Engineer: Our target is a pyridoxamine 5'-phosphate oxidase-like protein from Microbacteriaceae, possibly one domain of a longer chain. The binder is a nanobody. Here are both sequences.

Target: MSDVESDPVALLTEEDCWALLERGALGRLAVAVDGVVDLYPVNYAVDRRRILFKTNPGTKLAALTVNRHVAFEIDGTDEQSAWSVVVKGEARPLETMAEQFDAERLPIVSWLPTAKSRVVVLVPTSVSGRGFLRGEEPDAAWY

Starting binder: QVQLQESGGGLVQPGGSLRLSCAASGTKSLSFLMGWYRQAPGKERELVASIFGDGGTIYAESVEGRFTISRDNVKNTLYLQMNSLKPEDTAMYYCRDAVHQSWGQGTQVTVSS

Which part of the target does the binder cover?

Analyst: Mainly a helix running through E15, D16, W18, A19, L20, E22 and R23, the loop before it (A10 to T13), and strand residues including S81, W83, G131, F132 and L133. It mixes greasy patches with charges: E15, D16 and E22 are acidic, R23 is basic. In the binder, F32 and L33 in CDR1, F52, D54 and I58 in CDR2, and R96, V99, H100 and Q101 in CDR3 make the main contacts. Binder numbers simply count along the chain, not by an antibody scheme. Everything we discuss, structures and outcomes alike, is calculated from modelled interfaces; no experiment stands behind it.

Engineer: Start with S29D + F52N. The binder's S29, in CDR1, only grazes target Q80, while F52, in CDR2, lies against A19, L20 and R23. How would you tag this mutant?

Analyst: Predicted tag: worse. The model doesn't settle on a trustworthy pose, so new contacts can't be read for D29 or N52. Asparagine is smaller and polar, probably a poor stand-in for an aromatic ring beside A19 and L20, but the two substitutions can't be separated. The starting design remains the working design.

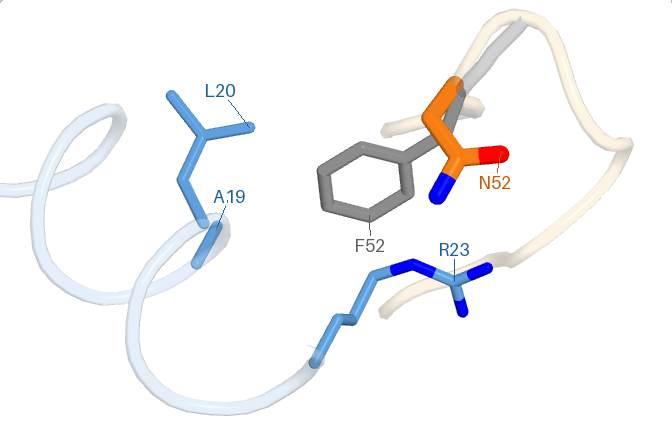
Close-up of F52N laid onto the earlier design's pose, with the old side chain in gray, the new one in orange and target residues A19, L20 and R23 in blue. Each close-up shows one of several predicted models, with close polar atoms joined by dashes; a bond that most other predictions lack is treated as absent in the text.

Engineer: Next, A98L + V99W, neighbours in CDR3. A98 makes only marginal contact with A10, L12 and D16; V99 sits against F132 and L133. Will the pair let the binder engage the target more strongly?

Analyst: No, less strongly, by prediction. Again the modelled placement is too uncertain to say what L98 or W99 touches. Both side chains grow, so crowding is a plausible cause, though the contacts can't confirm it or say which substitution matters more. The working design is unchanged.

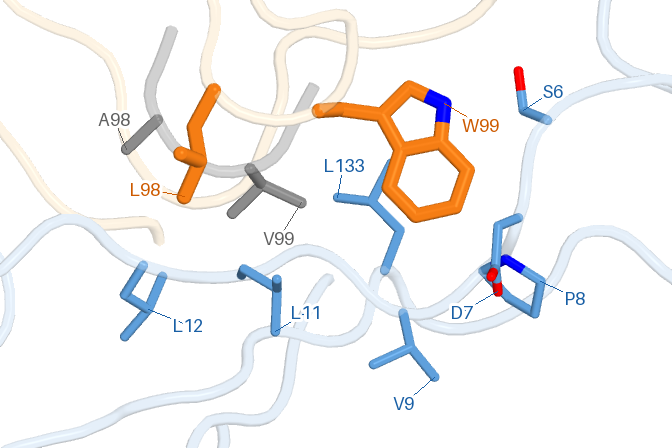
Close-up of A98L and V99W, with target residues including P8, V9, L11, L12 and L133.

Engineer: Now a smaller step at the same place: V99L alone, replacing the valine that rests on F132 and L133. What is its impact on binding strength?

Analyst: Predicted binding strength increases. L99 keeps F132 and L133 and adds G131. Nearby, L33 gains A19 and Y37, a framework residue, gains E15, while F32 loses S81 and H100 loses L133. The likely reason is that leucine offers somewhat more nonpolar surface to this greasy patch. V99L joins the working design.

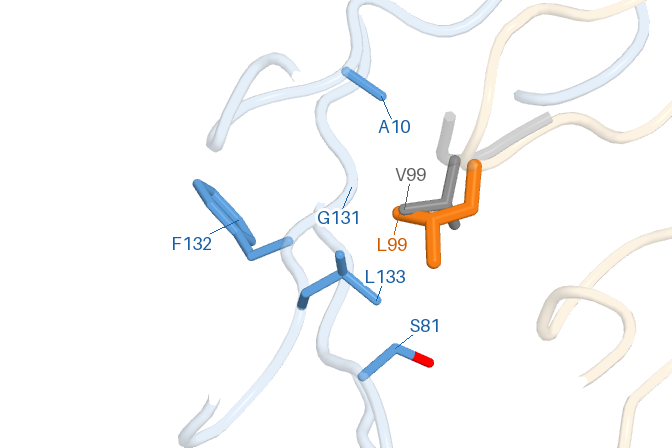
Close-up of V99L, with target residues A10, S81, G131, F132 and L133.

Engineer: On that background, L30Q + F32L, both in CDR1. L30 has no lasting contact with the target; F32 covers L12, L20, W83 and G131. Your tag?

Analyst: Predicted tag: worse. L32 reaches only S81 and W83, and Q30 merely brushes Q80. The hydrogen bond from S29 to Q80 also disappears. Losing the broad aromatic surface of F32 probably hurts, but L30Q came along with it, so the blame stays shared. The mutant is set aside.

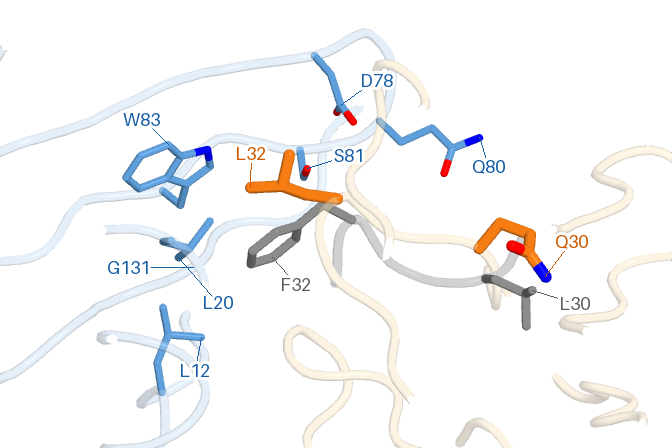
Close-up of L30Q and F32L, with target residues including L12, L20, Q80, W83 and G131.

Engineer: Back to position 99 with L99N. The leucine lies against G131, F132 and L133. Does asparagine engage the target more strongly?

Analyst: No, less strongly, according to the prediction. N99 keeps only L133. Elsewhere, L33 loses A19, I58 loses R23, and Q101 loses its hydrogen bond to the backbone of L11; the framework residue L47 picks up E15. As the only substitution, L99N can be held responsible, most likely because a polar side chain suits this nonpolar patch poorly. L99 stays.

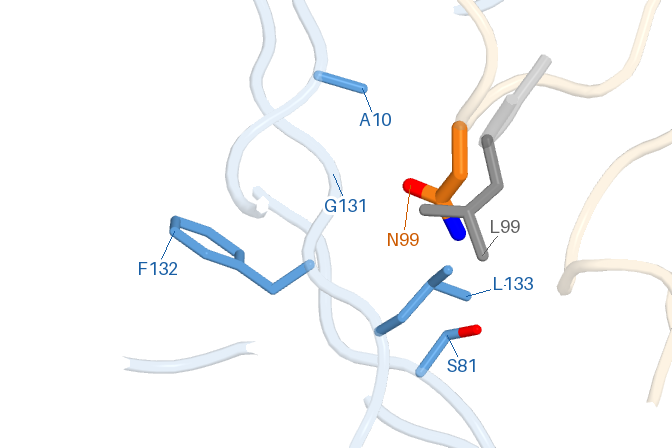
Close-up of L99N, with target residues A10, S81, G131, F132 and L133.

Engineer: Then L33W + R96L. L33 in CDR1 touches D16, A19 and L20, and R96 in CDR3 forms a salt bridge with D16. What happens to binding strength?

Analyst: Predicted binding strength decreases, by a large margin. No dependable pose emerges, so the surroundings of W33 and L96 remain unknown. Leucine at 96 carries no charge to pair with D16, which is a likely part of the loss; the bulk of W33 may be another. The working design doesn't change.

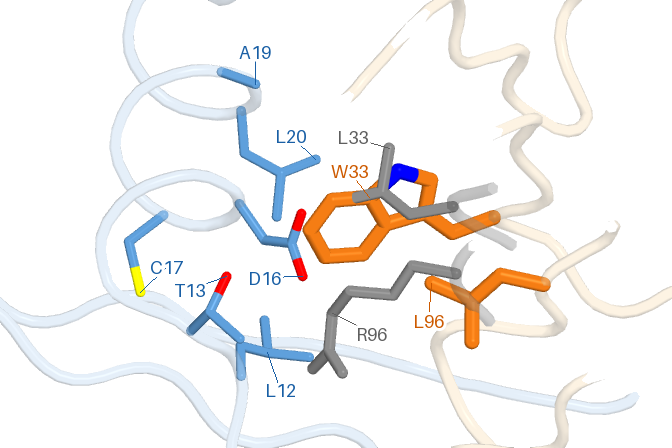
Close-up of L33W and R96L, with target residues L12, T13, D16, C17, A19 and L20.

Engineer: What about F52Q + R96N? It replaces the ring against A19, L20 and R23, and also the arginine paired with D16. Better, worse or a tie?

Analyst: Predicted tag: far worse. The model can't place this mutant reliably either, leaving the contacts of Q52 and N96 unreadable. An aromatic side chain and a positive charge are both exchanged for neutral polar groups, and either change could plausibly cost binding. Neither is carried forward.

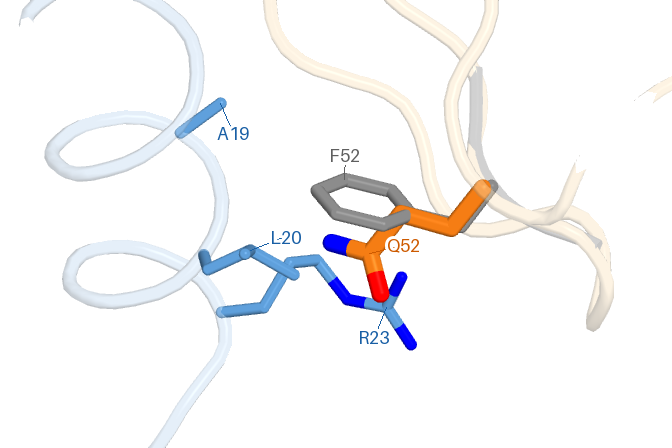
Close-up of F52Q laid onto the earlier design's pose, with target residues A19, L20 and R23.

Engineer: Two more in CDR2: G56W + I58R. G56 just grazes R23, and I58 rests on A19, E22 and R23. Will the binder engage more strongly?

Analyst: Yes, more strongly, as predicted. W56 now lies against E22 and R23. R58 forms salt bridges with E15 and E22 and still contacts A19, despite sitting near the like-charged R49. L47 gains E15, while F32 loses G131 and L33 loses A19. A positive charge facing two acids is the likely benefit at 58, but the gain belongs to the pair. Both enter the working design.

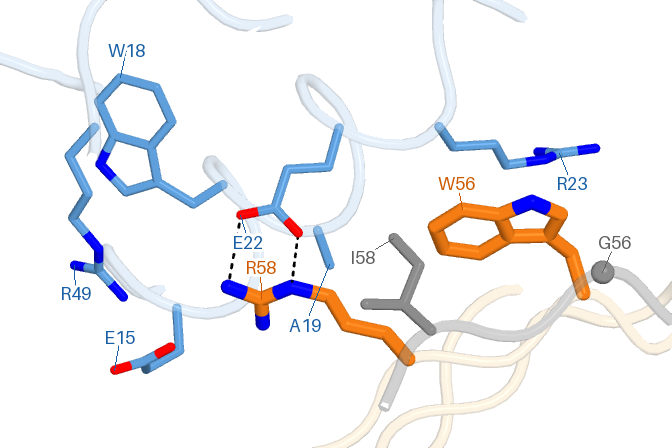
Close-up of G56W and I58R, with target residues E15, W18, A19, E22, R23 and R49.

Engineer: Now D54P, also in CDR2. D54 holds a salt bridge with the target's R23. What is the impact of proline there?

Analyst: Predicted binding strength decreases, and the drop is large. P54 makes no lasting contact, and the whole binder shifts in its pose. S29 loses its hydrogen bond to Q80, F32 loses L20 and F52 loses A19. Proline has no charge to offer R23, which probably explains much of this. D54 stays.

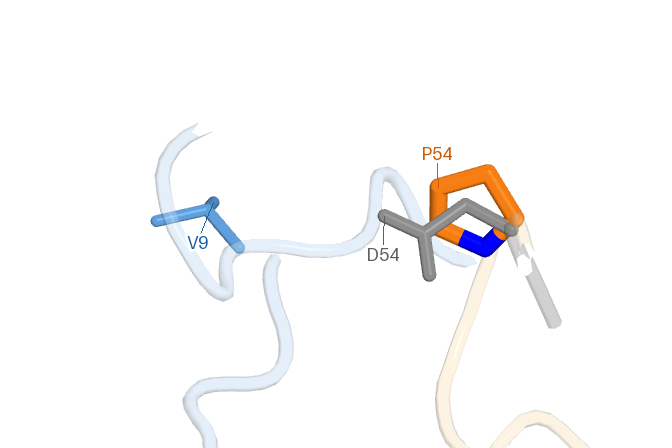
Close-up of D54P, with the old binder laid onto the new pose and target residue V9 drawn.

Engineer: In CDR3, take R96K + Q101I. R96 pairs with D16; Q101 touches A10 and its side chain hydrogen-bonds to the backbone of L11. How do you tag it?

Analyst: Predicted tag: better. Yet K96 only skims T13, and I101 has no stable contact at all. Y37 gains a hydrogen bond to T13 and R58 gains W18, while W56 loses E22. These contacts don't clearly explain the improvement, and nothing here separates the two substitutions. Both are kept.

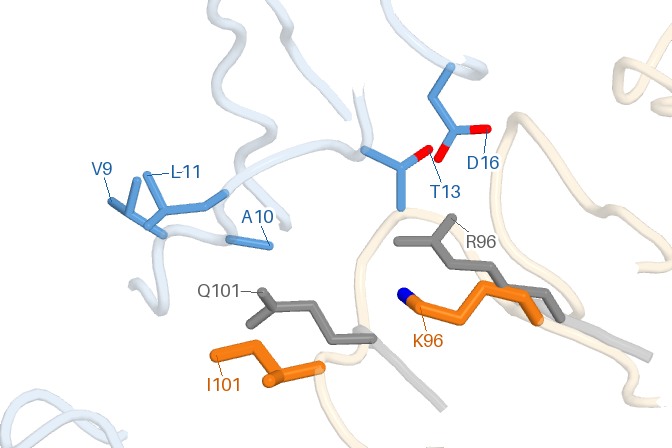
Close-up of R96K and Q101I, with target residues V9, A10, L11, T13 and D16.

Engineer: L33N + S102W next. L33 now contacts D16 alone, and S102, at the end of CDR3, touches nothing consistently. Does this mutant bind more strongly?

Analyst: No, far less strongly, the model predicts. N33 does form a hydrogen bond with D16, but W102 finds no lasting partner. F32 gains L12, while Y37 loses E15 and R58 loses both its packing against W18 and that against E22. The new hydrogen bond evidently doesn't make up for the rest, though which substitution does the damage is unclear. The working design stands.

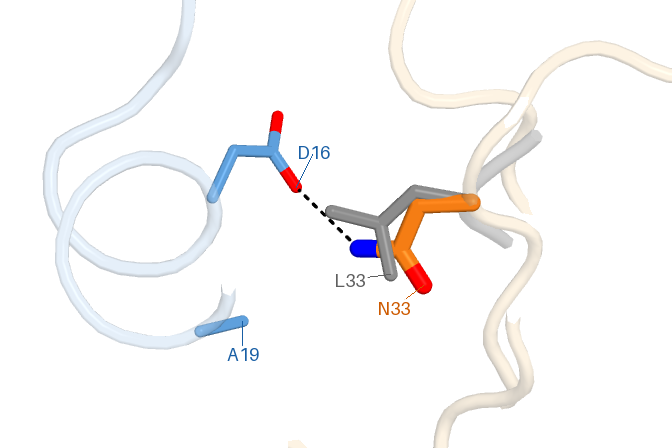
Close-up of L33N, with target residues D16 and A19.

Engineer: Try R58L + L99Q. R58 bridges to E15 and E22 and lies along W18 and A19; L99 covers G131, F132 and L133. What does that do to binding strength?

Analyst: Predicted binding strength decreases, again by a lot. L58 keeps only A19, Q99 keeps only L133, and the pose moves. Leucine can't pair with the acids, and glutamine is a polar side chain in a greasy spot, so both probably contribute. R58 and L99 remain.

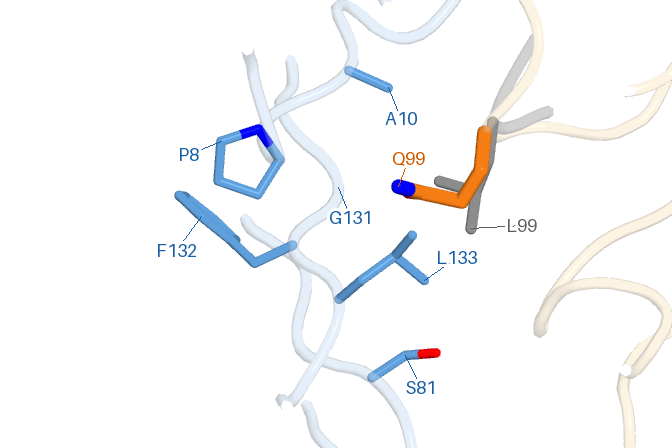
Close-up of L99Q, with target residues including A10, S81, G131, F132 and L133.

Engineer: F52L, on its own this time, replacing the ring that lies against A19, L20 and R23. Your tag?

Analyst: Predicted tag: tie, or close to it. L52 itself keeps only R23. However, L33 gains L20, and W56 gains A19 and E22. Those neighbouring contacts may offset what the smaller side chain gives up. With no clear advantage, the mutant isn't adopted and F52 stays.

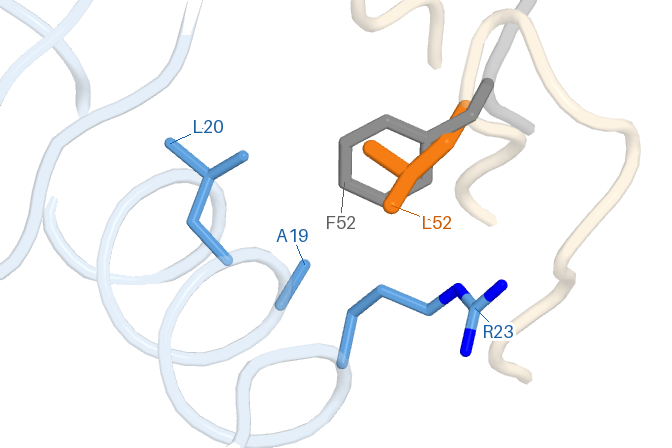
Close-up of F52L, with target residues A19, L20 and R23.

Engineer: Now R58E + L99V. This reverses the charge facing E15 and E22, and returns position 99 to its original valine, away from the leucine on G131, F132 and L133. Stronger engagement?

Analyst: No, far weaker, by prediction. E58 barely reaches R23, V99 has only slight contacts with A10, G131, F132 and L133, and the pose shifts. K96 gains a salt bridge with D16 and F32 gains L12 and G131, but S29 loses Q80, Y37 loses its hydrogen bond to T13 and L47 loses E15. Negative charge near E15 and E22 is likely unfavourable, though L99V shares in the result. Neither is kept.

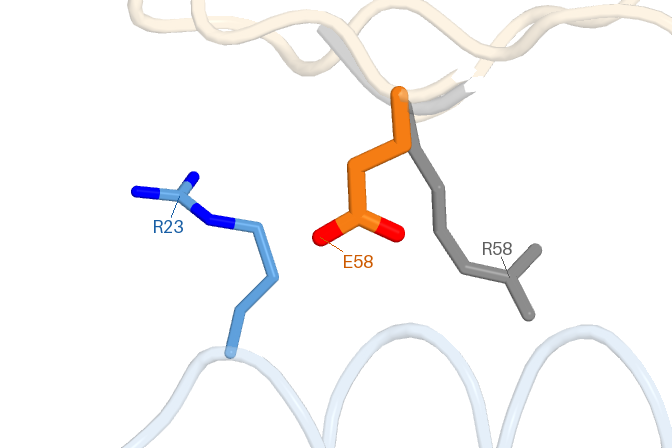
Close-up of R58E, with the old binder laid onto the new pose and target residue R23 drawn.

Engineer: Last question on substitutions: F52L + I101Q. F52 still covers A19, L20 and R23, and I101 has no steady partner. What is the impact?

Analyst: Predicted binding strength increases. L52 rests on R23, and Q101 hydrogen-bonds to D16. F32 gains L12 and G131 but loses S81; L33 gains A19; Y37 loses its hydrogen bond to T13, and R58 loses W18. Since F52L alone is predicted roughly even, restoring glutamine probably matters, perhaps because its polar side chain can engage D16 where isoleucine's can't. The two may still work together. Both are adopted.

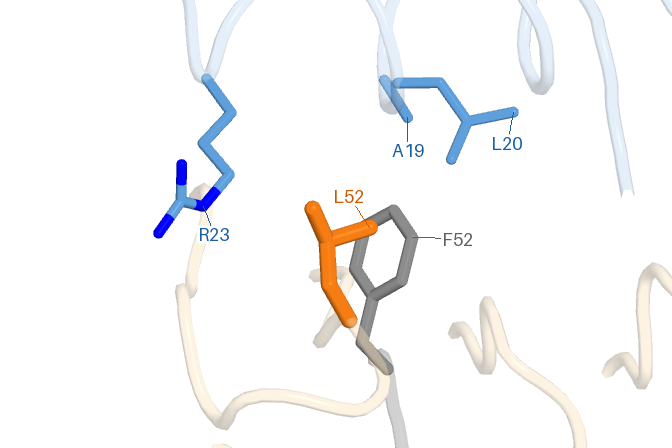
Close-up of F52L, with target residues A19, L20 and R23.

Engineer: So where does the working design end up?

Analyst: This last mutant is the best overall, predicted to bind far more strongly than the start. It carries F52L, G56W, I58R, R96K and V99L, with Q101 back as it began.

Final binder: QVQLQESGGGLVQPGGSLRLSCAASGTKSLSFLMGWYRQAPGKERELVASILGDGWTRYAESVEGRFTISRDNVKNTLYLQMNSLKPEDTAMYYCKDALHQSWGQGTQVTVSS

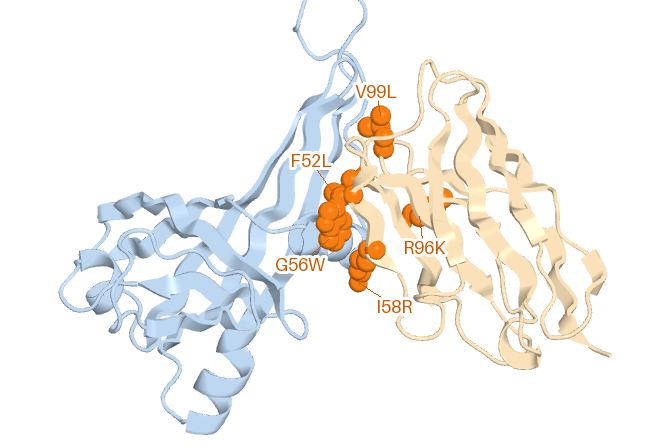
The whole final complex, with the target in pale blue, the binder in pale orange and the side chains that differ from the start as orange spheres.

Engineer: What does this target want from a binder?

Analyst: The predictions favour matching each patch in kind. Facing G131, F132 and L133, position 99 needs a mid-sized nonpolar side chain: leucine beats valine and asparagine in single substitutions, and glutamine and tryptophan fare badly in pairs. F32 is best left aromatic over L12, L20 and W83, and L33 left alone, though both were tested only alongside other changes.

Charge matters just as much. D54 should stay to pair with R23; proline there is the clearest single loss. Position 58 favours arginine facing E15 and E22, and leucine or glutamate there looks costly, with the caution that position 99 changed too. Position 96 seems to want a positive charge near D16: in the final model K96 forms that salt bridge, while leucine and asparagine appear only in failing pairs.

Position 52 tolerates phenylalanine or leucine, but polar replacements do poorly in combination. W56 adds contact with E22 and R23, although its own share of the gain is unknown. Glutamine at 101 looks useful for reaching D16. Above all, avoid polar groups against the greasy strand patch, negative charge beside E15 and E22, and anything that gives up the partner of R23.